# A helical minibinder against a DUF2726 domain

A tyrosine on a beta strand marks this site on a DUF2726 domain-containing protein from Avibacterium paragallinarum. Its ring offers a broad face for hydrophobic side chains and a hydroxyl for polar ones. The binder is a helical miniprotein of 93 residues.

Target sequence: MNHSEQRLFQKLKMSFPDYYIFPQIPFSCIATPKQYNQKLFWKINQKRVDFLLCNQQLEALLIIELDGPIHKSKKQSDKERDKFFKCIGLNTLRIDVEALKALDLETLKKQVWEKIKN

Starting binder: MREKIERFLRKLLEAFEKGAISKEDLETNFIALAEQIADMGNEENFKILGETTDEIITEEDISEEVREEAKELSKKIKKMYKKFKKKKGKKKR

Structures and outcomes here are all computed, with effects on binding judged by a model's rating of the interface rather than by experiment.

The tyrosine is the target's Y20, and the binder's second helix covers it with L33, Q36, I37 and M40. The first helix runs past the target's Q57, L58, F22 and C29, while the loop between these helices meets the target's P26 and R48. Each variant is compared with the parent, the best design so far, and all replacements are in the binder.

## The helices facing C29 and Y20

I5W/L12Y scores below the parent. Binder I5 only grazes the target's L58, whereas tryptophan rests against both L58 and Y20. Tyrosine at 12 keeps leucine's contact with the target's C29, adds I25 and P26, and forms a hydrogen bond to the P23 backbone. The added contacts do not explain the decline, though two bulky rings may be awkward to accommodate.

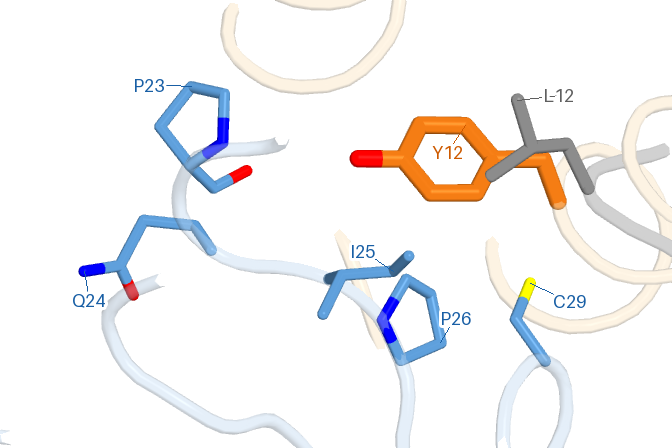
L12Y beside target P23, I25, P26 and C29, with the old side chain in gray, the new one in orange and target residues in blue. These views use one predicted model apiece and draw its polar contacts as dashes; the text follows the consensus of the predictions, so the two can differ.

With L33K/M40I, predicted binding is sharply reduced. In the parent, binder L33 lies across the target's Y20 and F22, and M40 nestles against D18, Y19, Y20 and Q56. The variant cannot be placed on the target with confidence. A charge on that aromatic surface could be costly, as could a stiff, branched isoleucine in place of flexible methionine.

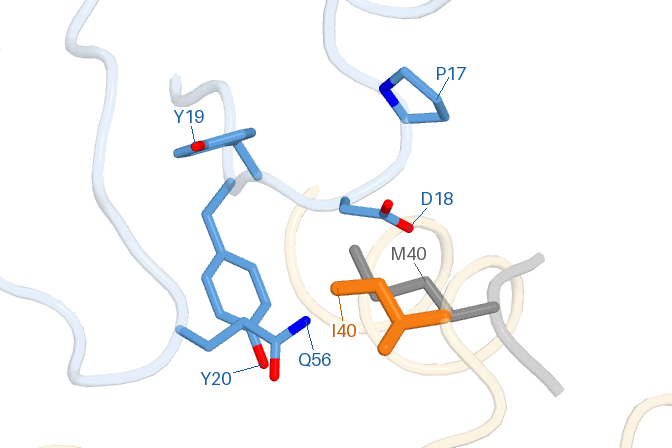
M40I with target D18, Y19, Y20 and Q56.

L12Q/M40F is inferior by the score. Glutamine still touches the target's C29, and phenylalanine meets the same target residues as methionine did. With the partners unchanged, the cause may be the polarity of the amide or the shape of the ring.

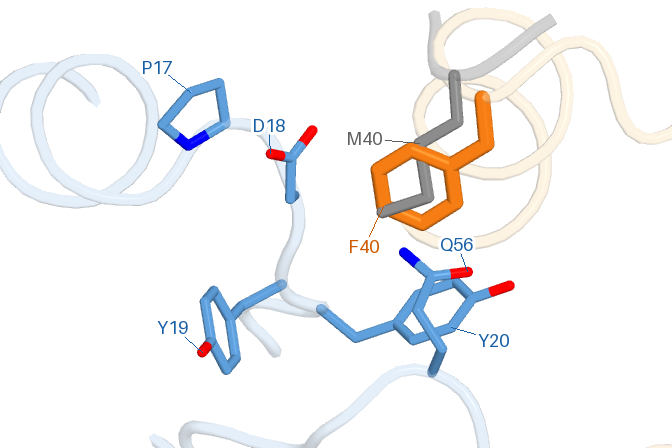
M40F near target D18, Y19, Y20 and Q56.

## The rim and the third helix

K4H/D25E leaves predicted binding essentially unchanged. Histidine gives up lysine's salt bridge to the target's E59, but stays against Q57 and hydrogen-bonds to its backbone. Glutamate at 25 preserves the salt bridge that aspartate makes with the target's R48. The ion pair at position 4 appears dispensable, or at least replaceable.

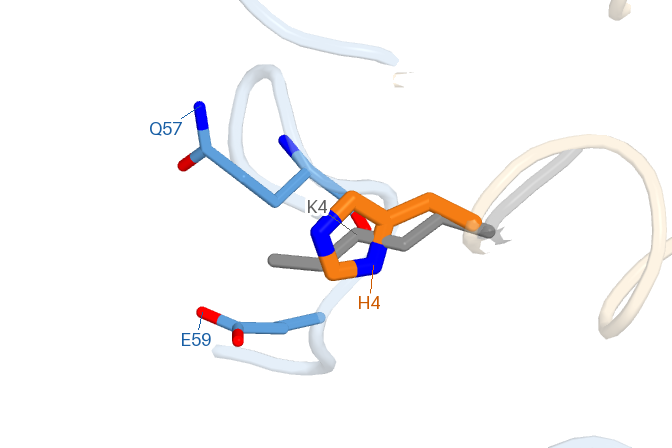
K4H beside target Q57 and E59.

K11D/A32T scores below the parent. Aspartate maintains lysine's contact with the target's C29, and threonine, like alanine, only brushes the strand around F22. Binder K4 also loses its contact with the target's Q57. These small shifts give no clear explanation, although both new residues are generally less favorable in a helix than the old ones.

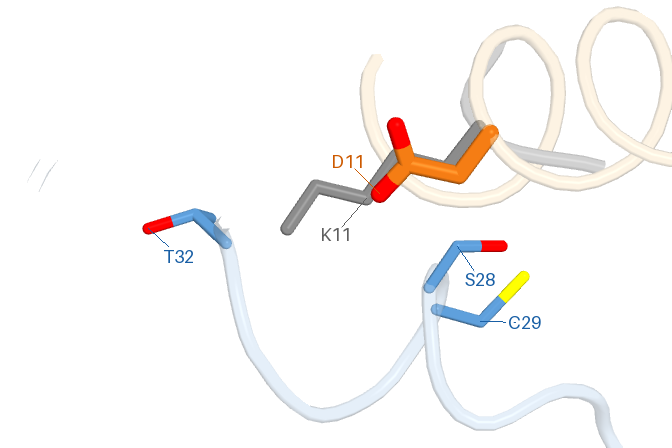
K11D with target S28, C29 and T32.

For T52V/E59D, the score is about level with the parent's. Binder position 52 is in the third helix and binder position 59 is in a loop. Neither makes lasting contact with the target before or after, which fits the neutral result.

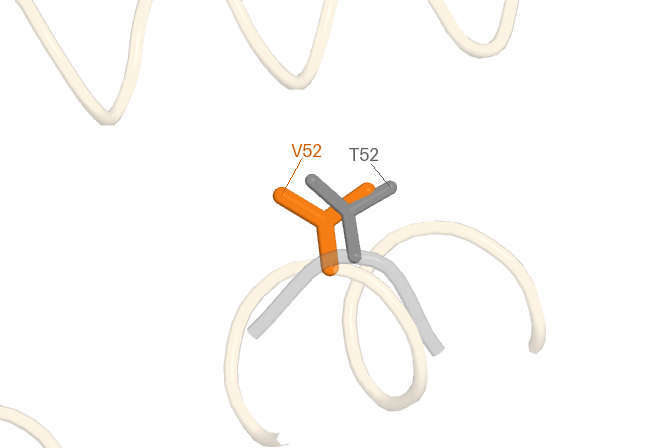
T52V, with no target residue close enough to be drawn.

## The loop leading into Y20

Predicted binding is reduced in M1L/M40H. Leucine at the binder's N terminus keeps the target's Q57 but loses L58. Histidine stays against the target's D18, Y19 and Y20, and adds hydrogen bonds to Q56 and the backbones of P17 and Y19. Such bonds replace ones the groups could make with water, so their net value may be small.

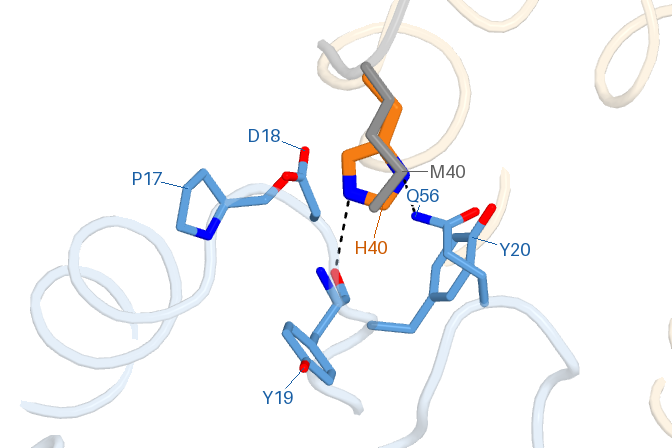
M40H among target P17, D18, Y19, Y20 and Q56.

F8L/M40N is inferior to the parent by the score. Leucine at 8 retains the target's F22 and trades I25 for C29. The short, polar asparagine at 40 only skims the target's P17, D18, Y20 and Q56. The loss of methionine's close fit is a plausible cause, although position 8 changes too.

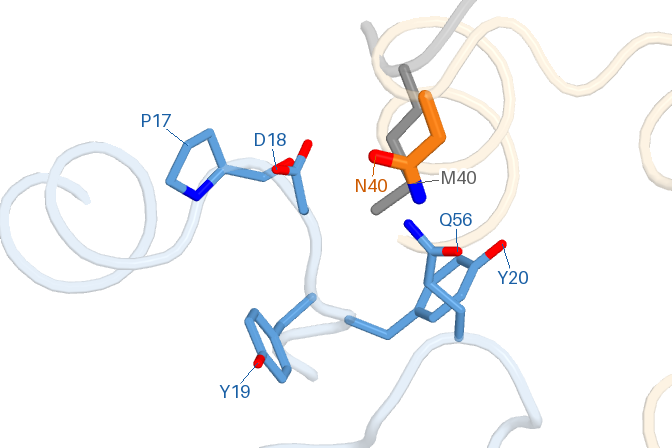
M40N near target P17, D18, Y20 and Q56.

A15S/M40K also scores below the parent. Serine exchanges alanine's contact with the target's P26 for a hydrogen bond to S28. Lysine, long and unbranched like methionine, lies along the target's D18 and Y20 and hydrogen-bonds to the P17 and Y19 backbones, but no longer sits against Q56. Again, polar bonds replace nonpolar contact without a predicted benefit.

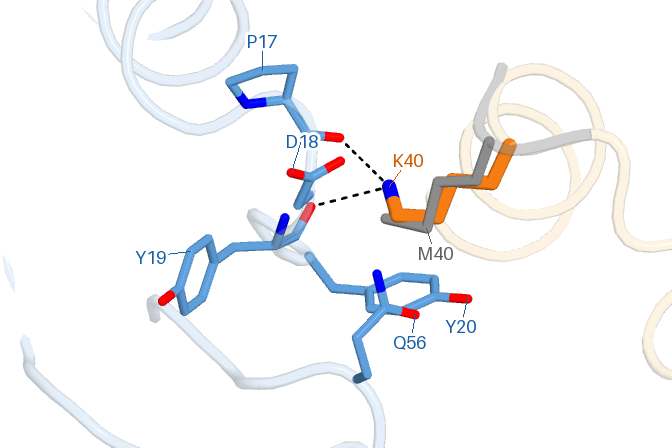
M40K with target P17, D18, Y19 and Y20.

## The third helix and the N terminus

F46L/K47R makes no appreciable difference to predicted binding. Both positions are in the binder's third helix, and neither the old nor the new side chains engage the target steadily. The replacements also conserve character, one hydrophobic and the other positive.

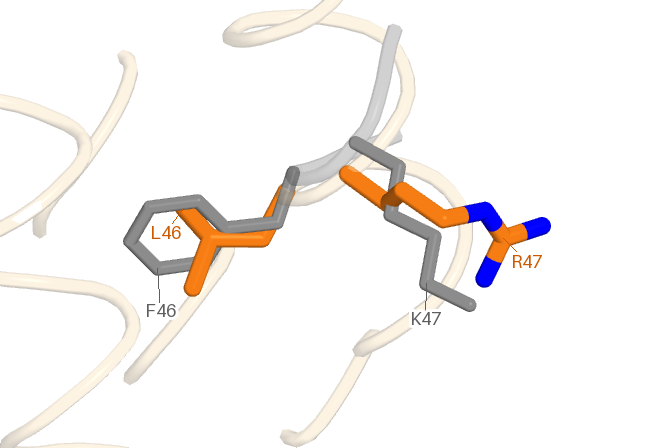
F46L and K47R, with no target residue near enough to be shown.

M1T/L12V scores far below the parent. Threonine loses methionine's contacts with the target's Q57 and L58, and valine hardly reaches C29. Both replacements put smaller, beta-branched residues in place of larger hydrophobic ones, so lost contact and a less stable first helix could each contribute.

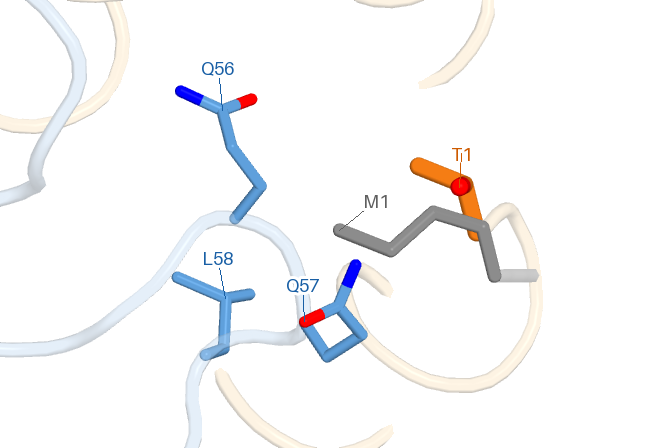
M1T beside target Q56, Q57 and L58.

## Along the strand from Y20 to I25

With F8L/I37A, predicted binding is about the same. Leucine again touches the target's F22 and C29, and alanine still meets Y20, whose hydroxyl can also take polar partners: binder N45 now forms a hydrogen bond with that tyrosine. Since F8L is tolerated here, M40N becomes the likelier cause of the earlier F8L/M40N decline.

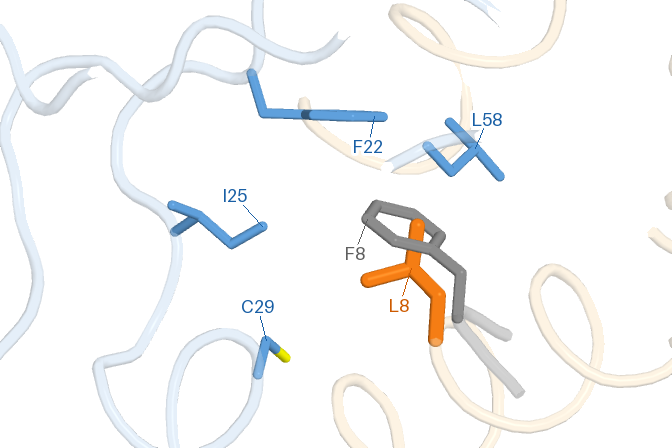
F8L with target F22, I25, C29 and L58.

K11W/N29V is neither superior nor inferior by the score. Tryptophan takes over lysine's contact with the target's C29. Valine cannot make asparagine's hydrogen bond to the target's P23 backbone, and settles against F22 and I25 instead. New hydrophobic contact may offset the lost bond. Binder L12 also loses touch with the target's C29, with no net penalty.

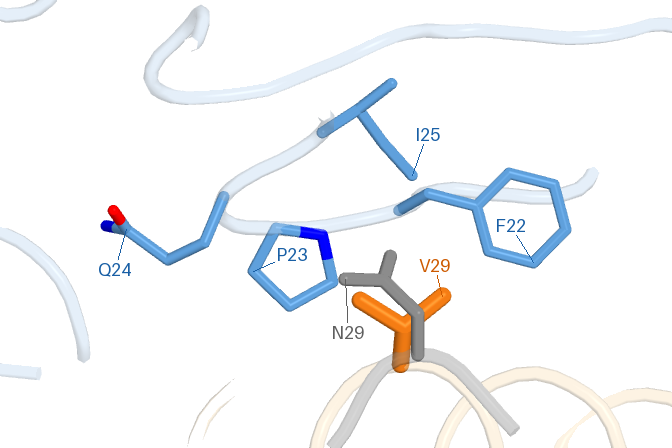
N29V beside target F22, P23, Q24 and I25.

L12E/D25Y brings a large reduction in predicted binding. The model finds no reliable arrangement for the complex, so the new contacts are unknown. Glutamate puts a charge where leucine met the target's C29, and tyrosine removes the acid that paired with R48. Either could be responsible.

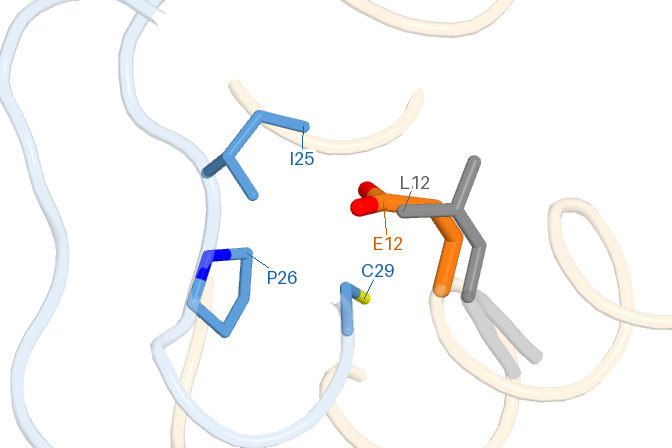
L12E with target I25, P26 and C29.

K4R/I37E scores on a par with the parent. Arginine keeps the salt bridge to the target's E59 and adds a hydrogen bond to the Q57 backbone. Glutamate lies against the target's Y20, as isoleucine does, and also hydrogen-bonds to it. Together with I37A, this suggests that position 37 needs no large hydrophobic group.

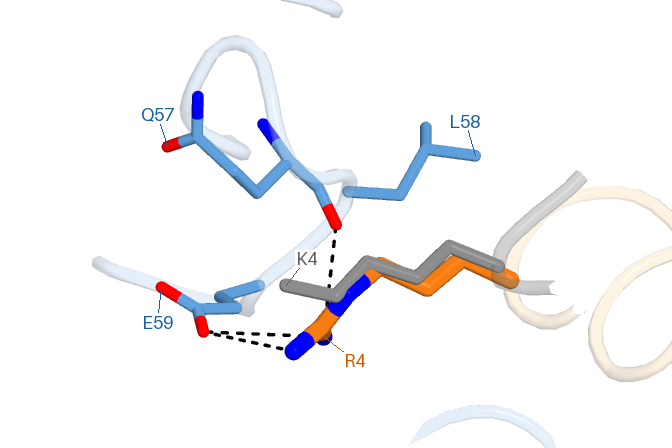
K4R near target Q57, L58 and E59.

## The connecting loop at P26 and S28

A20E/I21F leaves predicted binding roughly where it is. In the parent, the backbone of binder A20 hydrogen-bonds to the target's R48, and binder I21 touches P26 and R48. Now glutamate bonds to the target's S28, while phenylalanine rests on I25 and P26. Both positions give up R48, in what looks like an even exchange.

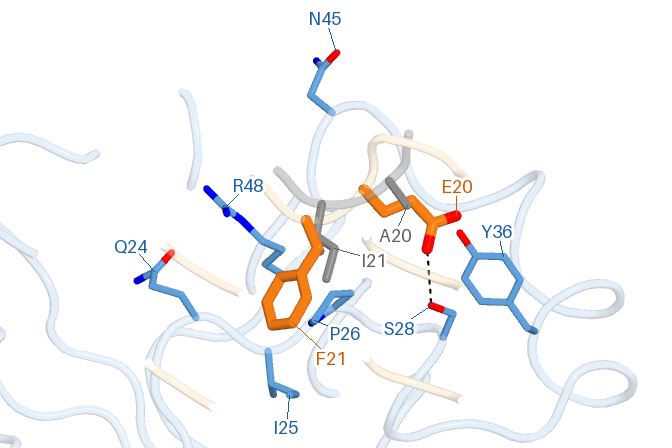
I21F and A20E with target I25, P26, S28, N45 and R48.

A20E/I21M scores above the parent. Glutamate lies against the target's P26 and hydrogen-bonds to both S28 and N45, whose hydroxyl and amide suit a carboxylate. Methionine keeps the P26 contact, and neither position retains R48. Only residue 21 differs from the preceding variant, so methionine is favored over phenylalanine beside E20, perhaps because its flexibility lets the glutamate settle. This variant becomes the parent.

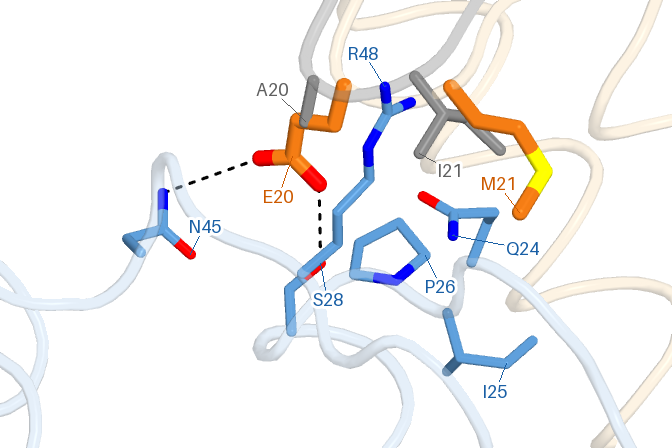
A20E and I21M with target P26, S28, N45 and R48.

## The helices at Q57 and Y20

On this background, K4P/E14K improves predicted binding. In the current parent, K4 touches the target's Q57 without a salt bridge to E59, and proline preserves that contact. Binder R7 gains a hydrogen bond to the Q57 backbone, while position 14 has no stable target contact as either residue. Proline is often tolerated in a helix's first turn and may help position it, but the charge reversal at 14 could also matter. Both replacements are carried forward.

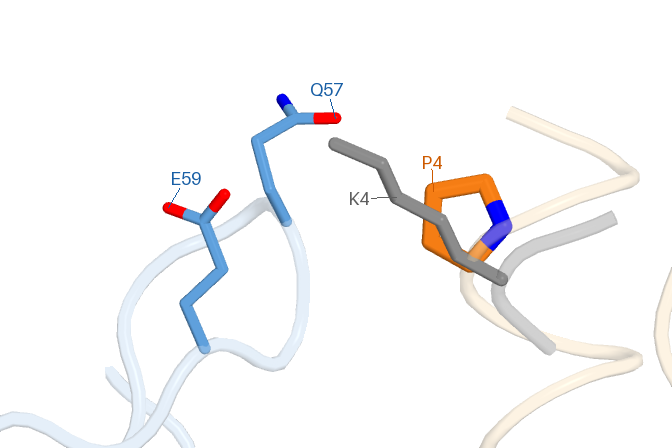
K4P beside target Q57 and E59.

Q36I/M40W is markedly inferior by the score. Binder Q36 touches the target's K13 and Y20 and hydrogen-bonds to the backbone of target I21, whereas isoleucine keeps only Y20. Tryptophan meets the target's D18, Y20 and Q56 but loses Y19. Farther away, binder P4 and R7 both lose the target's Q57, suggesting that the whole binder shifts.

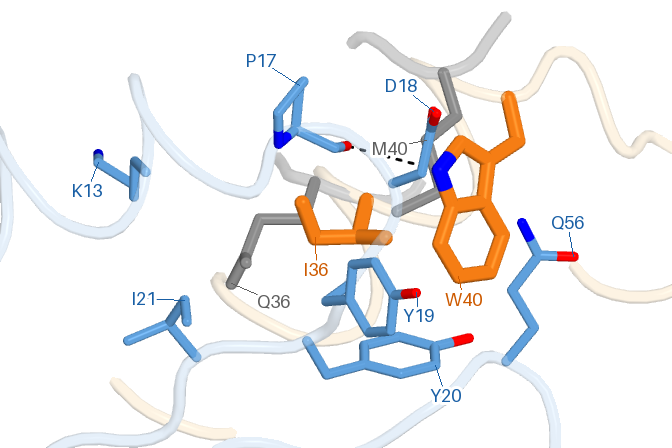
M40W and Q36I with target K13, D18, Y19, Y20, I21 and Q56.

## What the target wants

The best design combines K4P/E14K/A20E/I21M. It scores above the starting binder, and its interface is predicted with confidence.

Final binder: MREPIERFLRKLLKAFEKGEMSKEDLETNFIALAEQIADMGNEENFKILGETTDEIITEEDISEEVREEAKELSKKIKKMYKKFKKKKGKKKR

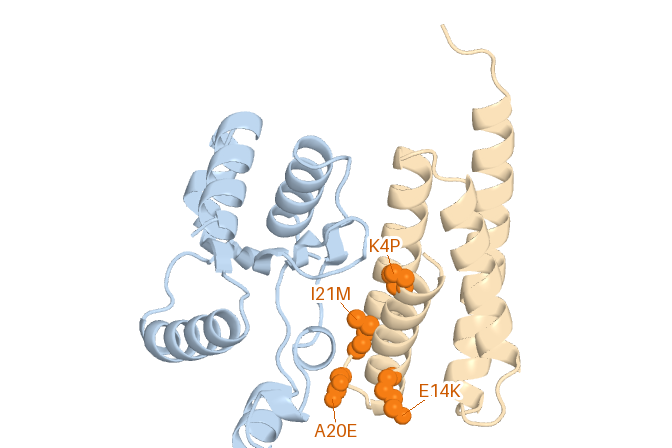
The final complex, with the target in pale blue, the binder in pale orange and the side chains that differ from the start as orange spheres.

The predictions favor hydrophobic cover for the target's Y20 and F22, supplied by binder L33 and F8, with a flexible methionine at 40 against the target's D18, Y19, Y20 and Q56. Every variant replacing M40 scores lower, whether the newcomer is branched, aromatic or polar, though each carries a second replacement. With the same caveat, the results favor keeping L12 and M1. Neither is among the final interface contacts, so any role they have there may be indirect.

Polar groups are favored where they have specific partners. Binder Q36 and N29 bond to the target's backbone at I21 and P23, and R7 does so at Q57, near binder P4. In the connecting loop, the preferred pair is a glutamate at 20 for the target's S28 and N45, with methionine at 21 against P26.

There is latitude at binder positions 4 and 37, for leucine at 8 or valine at 29, and at the third-helix positions tried. The predictions argue against burying charge at 12 or 33, shrinking 1 and 12 together, and combining a bulkier residue at 40 with the loss of Q36's hydrogen bond.